Interviewer: The target is a phage tail assembly protein, possibly just one domain of it, and the binder is a nanobody.

Target: MAITAEAPRGGLVEELGGISYTFVLRIKEIERFEDKHRGVFEFWDSFFERSSKPTSTEIKDLLALGLVGGGLKDQEADAIIEDCSPADYLRLYQIAQAVLGIAFMPDAFASEPKKKVTRKSKQGLKSVK

Starting design: QVQLQESGGGLVQAGGSLRLSCAASGNISGIFYSGWYRQAPGKEREFVASIFSGGSTYYADSVKGRFTISRDNAKNTVYLQMNSLKPEDTAVYYCAVVTVRRGPIPIFEKYWGQGTQVTVSS

Structure prediction before any mutation:
């Protein structure tokens, strides 16, 4: 299931406990995070601020939601993240920041950009908080 | 290393308009997004608006419909058009840029300008 392959568009593949997992945050996962915690952009900014830093619960919940977006069920995702120790926290923090950044701009992180037959300019989606 | 220069602040009467500019220089490849933040006396710095390199924009609820963020890639400059200004918009406005370096896991760094004062009088 966690097969060594390139991450999907908008996703990140990282190892936890020697097993590769796919993290993807789509709008549905982002909305679930915001329902429990704070606005996702405010949360993203908190990685860079001295005050209001991400809490361990926010990091763990974001990563579990990333695993759900990557195909796992809620209980499986929670179990994986709950098995991590405090020694893993800095890595979890970095993964959470990266997966959220990738979700904001998936095409900027593709491992090899595909050649497109046609390129369309799309209006950006506005995020309302 | 990225250097940011804000300009366009000043004193304006309520209901008026200002346009802030933020020129980026230095090692500007890899800019992921640019944003505006503000800090009023005695308050924490707060998010105002952002624009990602792909063009998507986000606004704080308090400024939606009145402020517009935009970018001129040829000049490496980000703008904040502020209309219908209110006394509560009075603050030091800071430009910020986040850069990203690619790798097995991306690394993000944030850079700040020096700030420009906006004062809205009644």

How does it sit?

Designer: Against a largely helical, hydrophobic face. Numbering sequentially along each chain, binder F32, Y33 and F52, from CDR1 and CDR2, cover target F41, W44 and M105. In CDR3, F108 meets target W44 and F48, while K110 pairs with target D45 and E49. Every structure and change in binding here is predicted, not measured.

Interviewer: What does the swap F52Y do?

Designer: F52 rests against target F41, F104 and M105. The trial ranks lower than the start, which remains the incumbent. No reliable pose emerges; the added hydroxyl may be unwelcome among nonpolar neighbours.

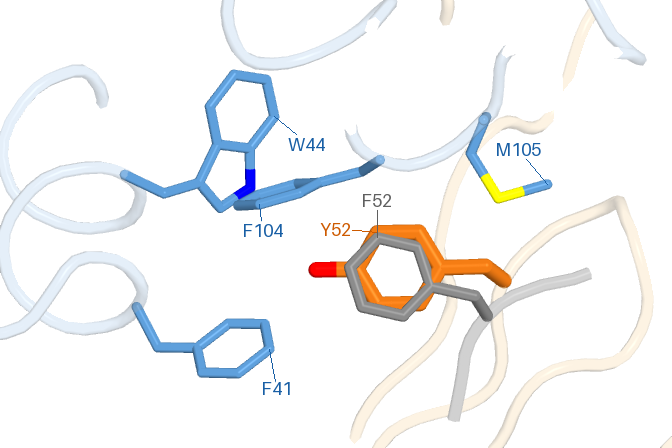
F52Y near target F41, F104 and M105, with the old side chain gray, the new one orange and target residues blue. Each close-up shows one of several predicted models, with close polar atoms joined by dashes; the text follows the consensus of the predictions, so the two can differ.

Interviewer: And I105L, in CDR3?

Designer: I105 grazes target E14, Q94, I95 and A98. The ranking is essentially unchanged, so isoleucine stays. Leucine settles against E14, Q94 and A98, suggesting that either branched hydrocarbon serves.

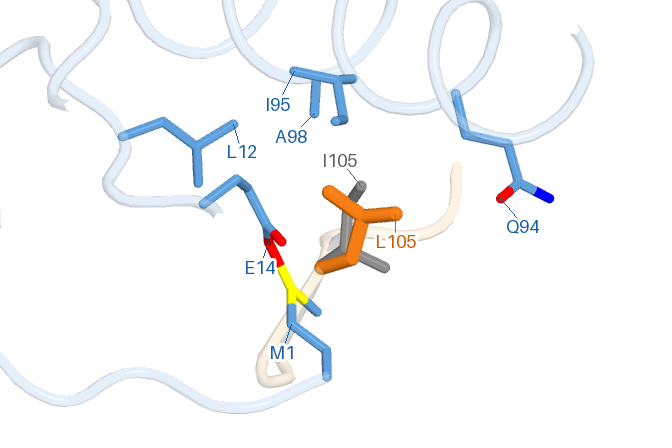
I105L near target E14, Q94, I95 and A98.

Interviewer: What about G54N with P106L?

Designer: G54 in CDR2 only brushes target M105; P106 in CDR3 lies against target A98, I102 and F109. The pair ranks far higher and becomes the incumbent. N54 leans on M105, and L106 keeps proline's partners. Binder I105 gains target L12, while F108 loses target F109. Fuller hydrophobic coverage may explain the gain, but neither swap can be credited alone.

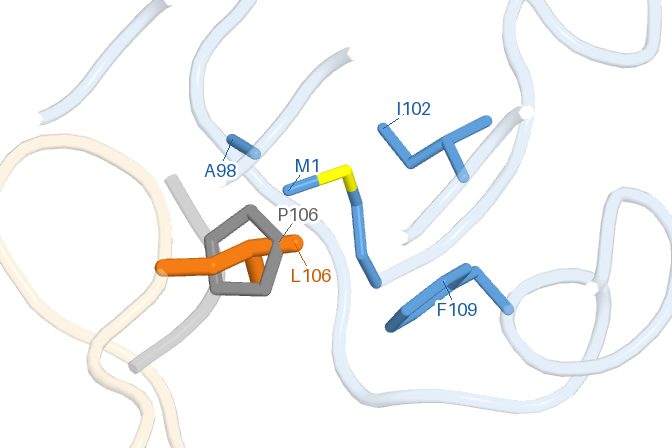
P106L near target A98, I102 and F109.

Interviewer: How does I105Q fare?

Designer: I105 now contacts target L12, E14, Q94 and I95. Glutamine ranks far lower and is dropped. It merely skims Q94, and binder L106 loses target A98. A polar amide probably cannot replace hydrocarbon beside L12 and I95.

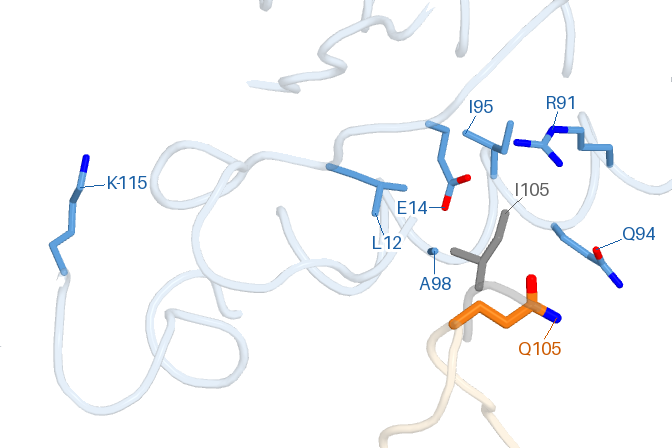
I105Q near target L12, E14, Q94 and I95.

Interviewer: And K110F?

Designer: K110 forms salt bridges with target D45 and E49 and lies along F48. This ranks far lower, so lysine remains. The variant has no dependable pose, plausibly because a ring cannot balance two acidic side chains.

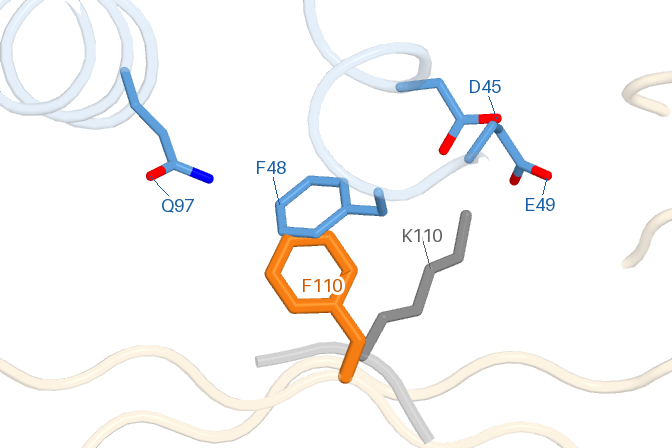
K110F, laid onto the earlier design's pose, near target D45, F48 and E49.

Interviewer: What happens with R102N and L106M?

Designer: R102 in CDR3 hardly reaches target P113, and L106 sits against target A98, I102 and F109. Together they rank lower and are discarded. N102 meets P113, but M106 loses F109. Binder F32 trades target F109 for A108, and I105 loses target L12. Thinner coverage of F109 could be the cost, though either swap might cause it.

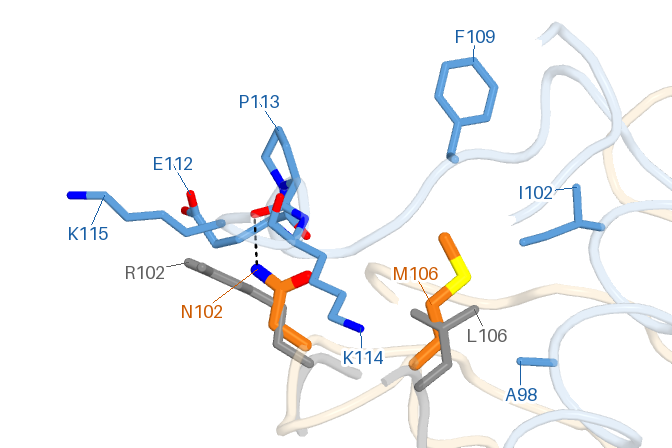
L106M and R102N near target A98, I102, F109 and P113.

Interviewer: What about F52R?

Designer: F52 still covers target F41, F104 and M105. Arginine ranks far lower, leaving the incumbent in place. No convincing pose is found; burying a charge in that greasy patch is probably costly.

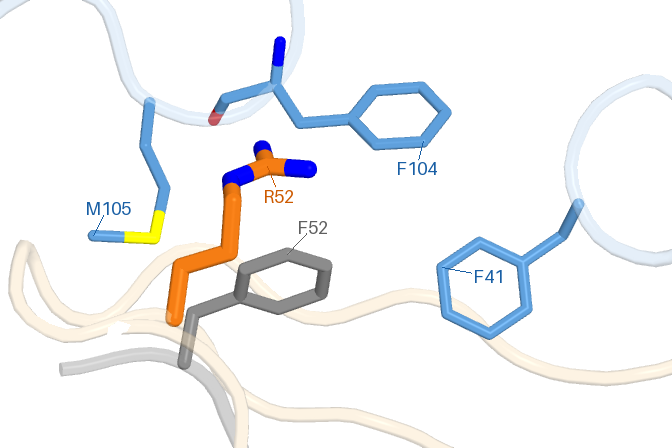
F52R near target F41, F104 and M105.

Interviewer: And K110R?

Designer: The lysine bridges target D45 and E49 and touches F48. Arginine ranks higher and joins the incumbent. It keeps the E49 bridge and F48 contact and hydrogen-bonds to F48's backbone, though the D45 bridge is absent here. Binder S53 gains target M105, while Y33 loses its hydrogen bond to D45. Arginine's broader array of donors likely helps while preserving the charge.

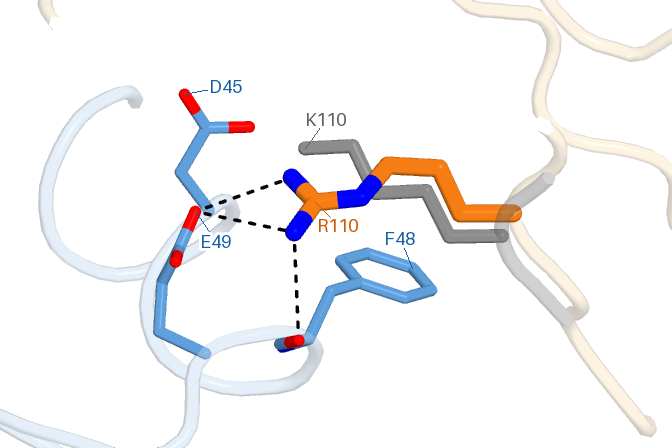
K110R near target D45, F48 and E49.

Interviewer: How do Y33R and F108G do together?

Designer: Y33 touches target F41 and W44, hydrogen-bonding to the latter; F108 nestles against target W44, F48 and Q97. The trial ranks far lower, and neither swap is kept. The pose is uncertain. Removing two rings from around W44 may be responsible, but their shares cannot be separated.

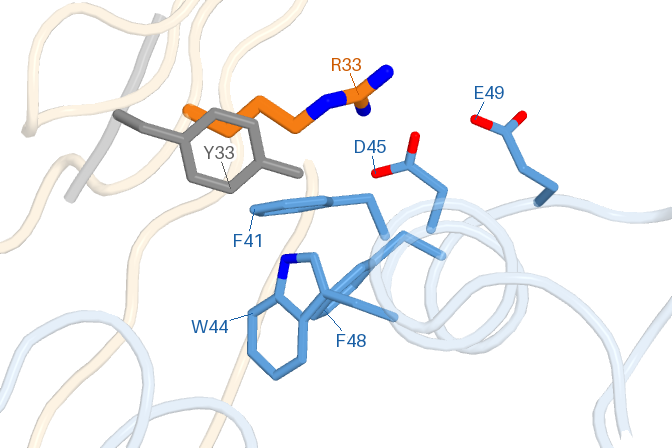
Y33R near target F41, W44 and D45.

Interviewer: What does S56R do?

Designer: S56, in CDR2, has no consistent contact with the target. The swap ranks higher, giving a new incumbent. R56 hydrogen-bonds to the backbone of target F104, and binder N54 now does too. The longer side chain apparently reaches an anchor that serine cannot.

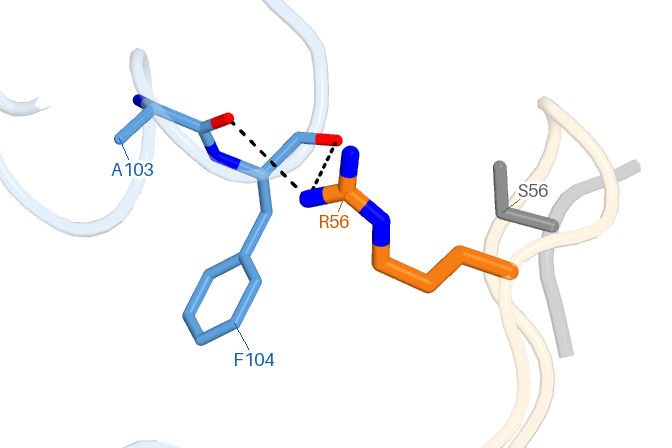
S56R near target A103 and F104.

Interviewer: And F108W?

Designer: F108 contacts target W44, F48 and Q97. Tryptophan ranks far lower and is set aside. It keeps those partners and adds target G101 and F109, but binder N54 and Y58 lose target F104, and I105 loses target L12. The larger ring may lever the rest of the interface out of place.

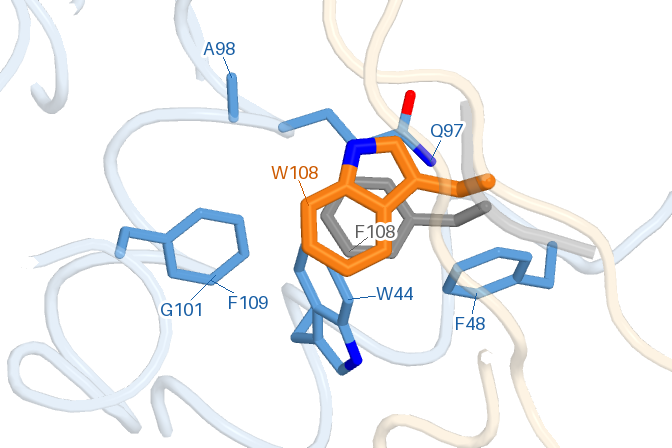
F108W near target W44, F48, Q97, G101 and F109.

Interviewer: What about Y33S?

Designer: Y33 lies against target F41 and W44, with a hydrogen bond to W44. The ranking holds about level, and tyrosine is retained. Serine makes no lasting contact, so the tyrosine seems to contribute less than its contacts suggest.

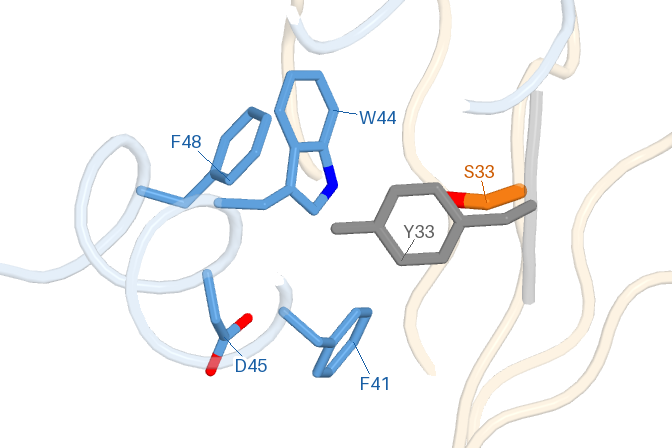
Y33S near target F41 and W44.

Interviewer: And S50D with F52E, both in CDR2?

Designer: S50 touches target F41, and F52 covers target F41, F104 and M105. This pair ranks far lower, so the incumbent stands. The pose shifts: binder D50 forms a salt bridge with target R50, and E52 hydrogen-bonds to target W44. Binder Y33 moves from target F41 to F48, and Y37 loses its bond to target D45. The new polar links probably cannot repay the lost hydrophobic seat.

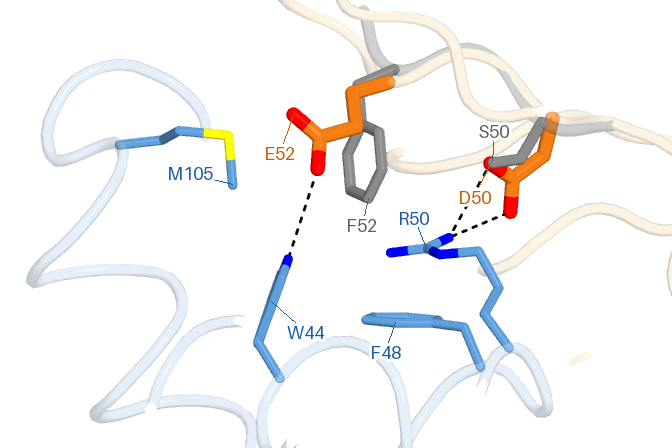
F52E and S50D, with the old binder laid onto the new pose, near target W44, F48, R50 and M105.

Interviewer: How does F52R fare on the present incumbent?

Designer: F52 has the same partners, target F41, F104 and M105. The swap ranks far lower here too and is not adopted. R52 reaches F104 and M105 but not F41. Binder S50 also loses F41, and N54 and R56 lose their bonds to F104's backbone. The ring seems to support its neighbours' contacts as well as its own.

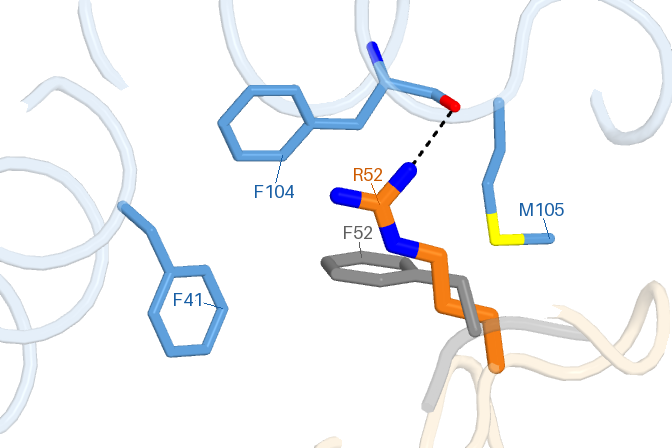
F52R near target F41, F104 and M105.

Interviewer: And F108M?

Designer: F108 sits among target W44, F48 and Q97. Methionine ranks far lower, so phenylalanine stays. No trustworthy pose results. Taken with tryptophan's outcome, this suggests that the site needs a particular shape as well as hydrophobicity.

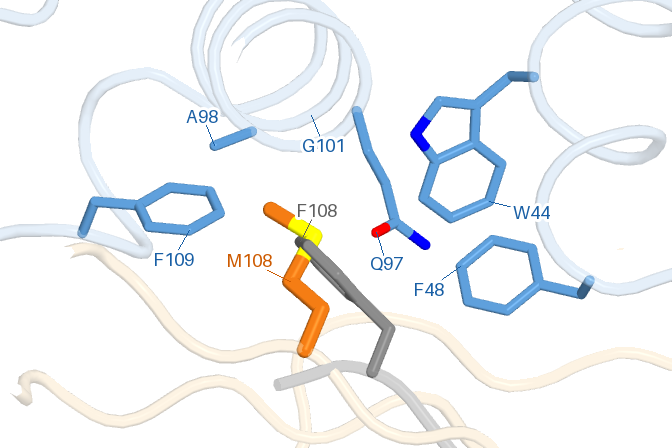
F108M near target W44, F48 and Q97.

Interviewer: What about L106P with R110A?

Designer: L106 contacts target I3, A98, I102 and F109. R110 now bridges both target D45 and E49, besides touching F48 and bonding to its backbone. The combination ranks far lower and is not carried forward. Proline loses I3, alanine keeps only side-chain contact with F48, and binder Y33, F47 and S50 all lose target F41. Smaller gains at target A108 and F109 evidently do not compensate. Lost charge and reduced packing may both matter.

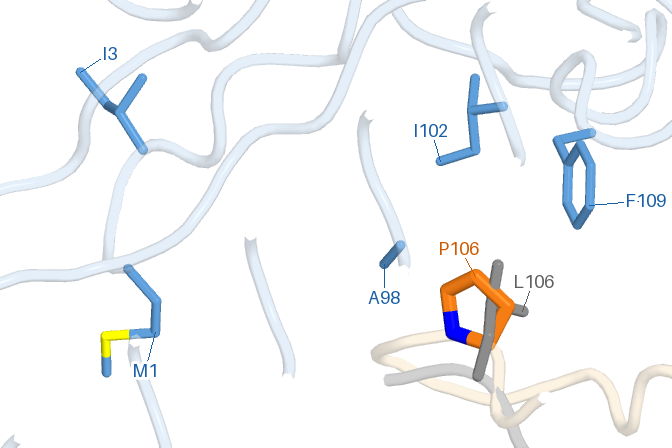
L106P near target I3, A98, I102 and F109.

Interviewer: Which design comes out best?

Designer: The one carrying G54N, S56R, P106L and K110R. It ranks far higher than the start, with a confidently predicted interface.

Final design: QVQLQESGGGLVQAGGSLRLSCAASGNISGIFYSGWYRQAPGKEREFVASIFSNGRTYYADSVKGRFTISRDNAKNTVYLQMNSLKPEDTAVYYCAVVTVRRGPILIFERYWGQGTQVTVSS

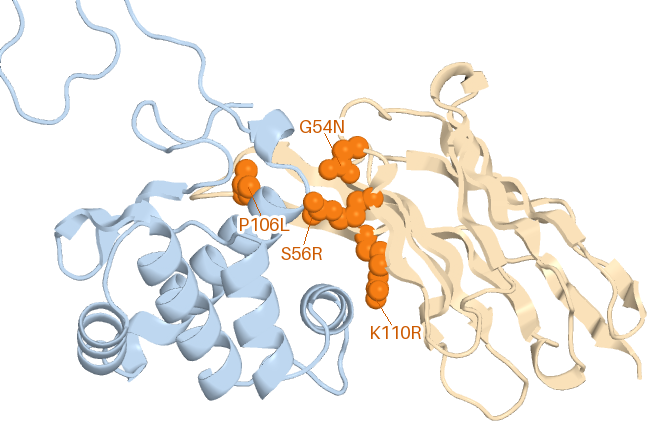
The final complex, with the target pale blue, the binder pale orange and side chains that differ from the start as orange spheres.

Interviewer: What does this target want from a binder?

Designer: The predictions favor phenylalanine at binder 52, over target F41, F104 and M105, and at 108, against target W44 and F48. They favor a branched hydrophobic residue at 105, near target L12 and I95. Leucine at 106 and asparagine at 54 help as a pair. Around that core, they favor arginine at 110 for target D45, E49 and the F48 backbone, and at 56 for the target F104 backbone. Binder 33 tolerates serine.

They disfavor a hydroxyl or charge at 52, an amide at 105, a bulkier or more flexible side chain at 108, and losing the positive charge at 110. Extra contacts at one position are no gain if the binder lets go elsewhere.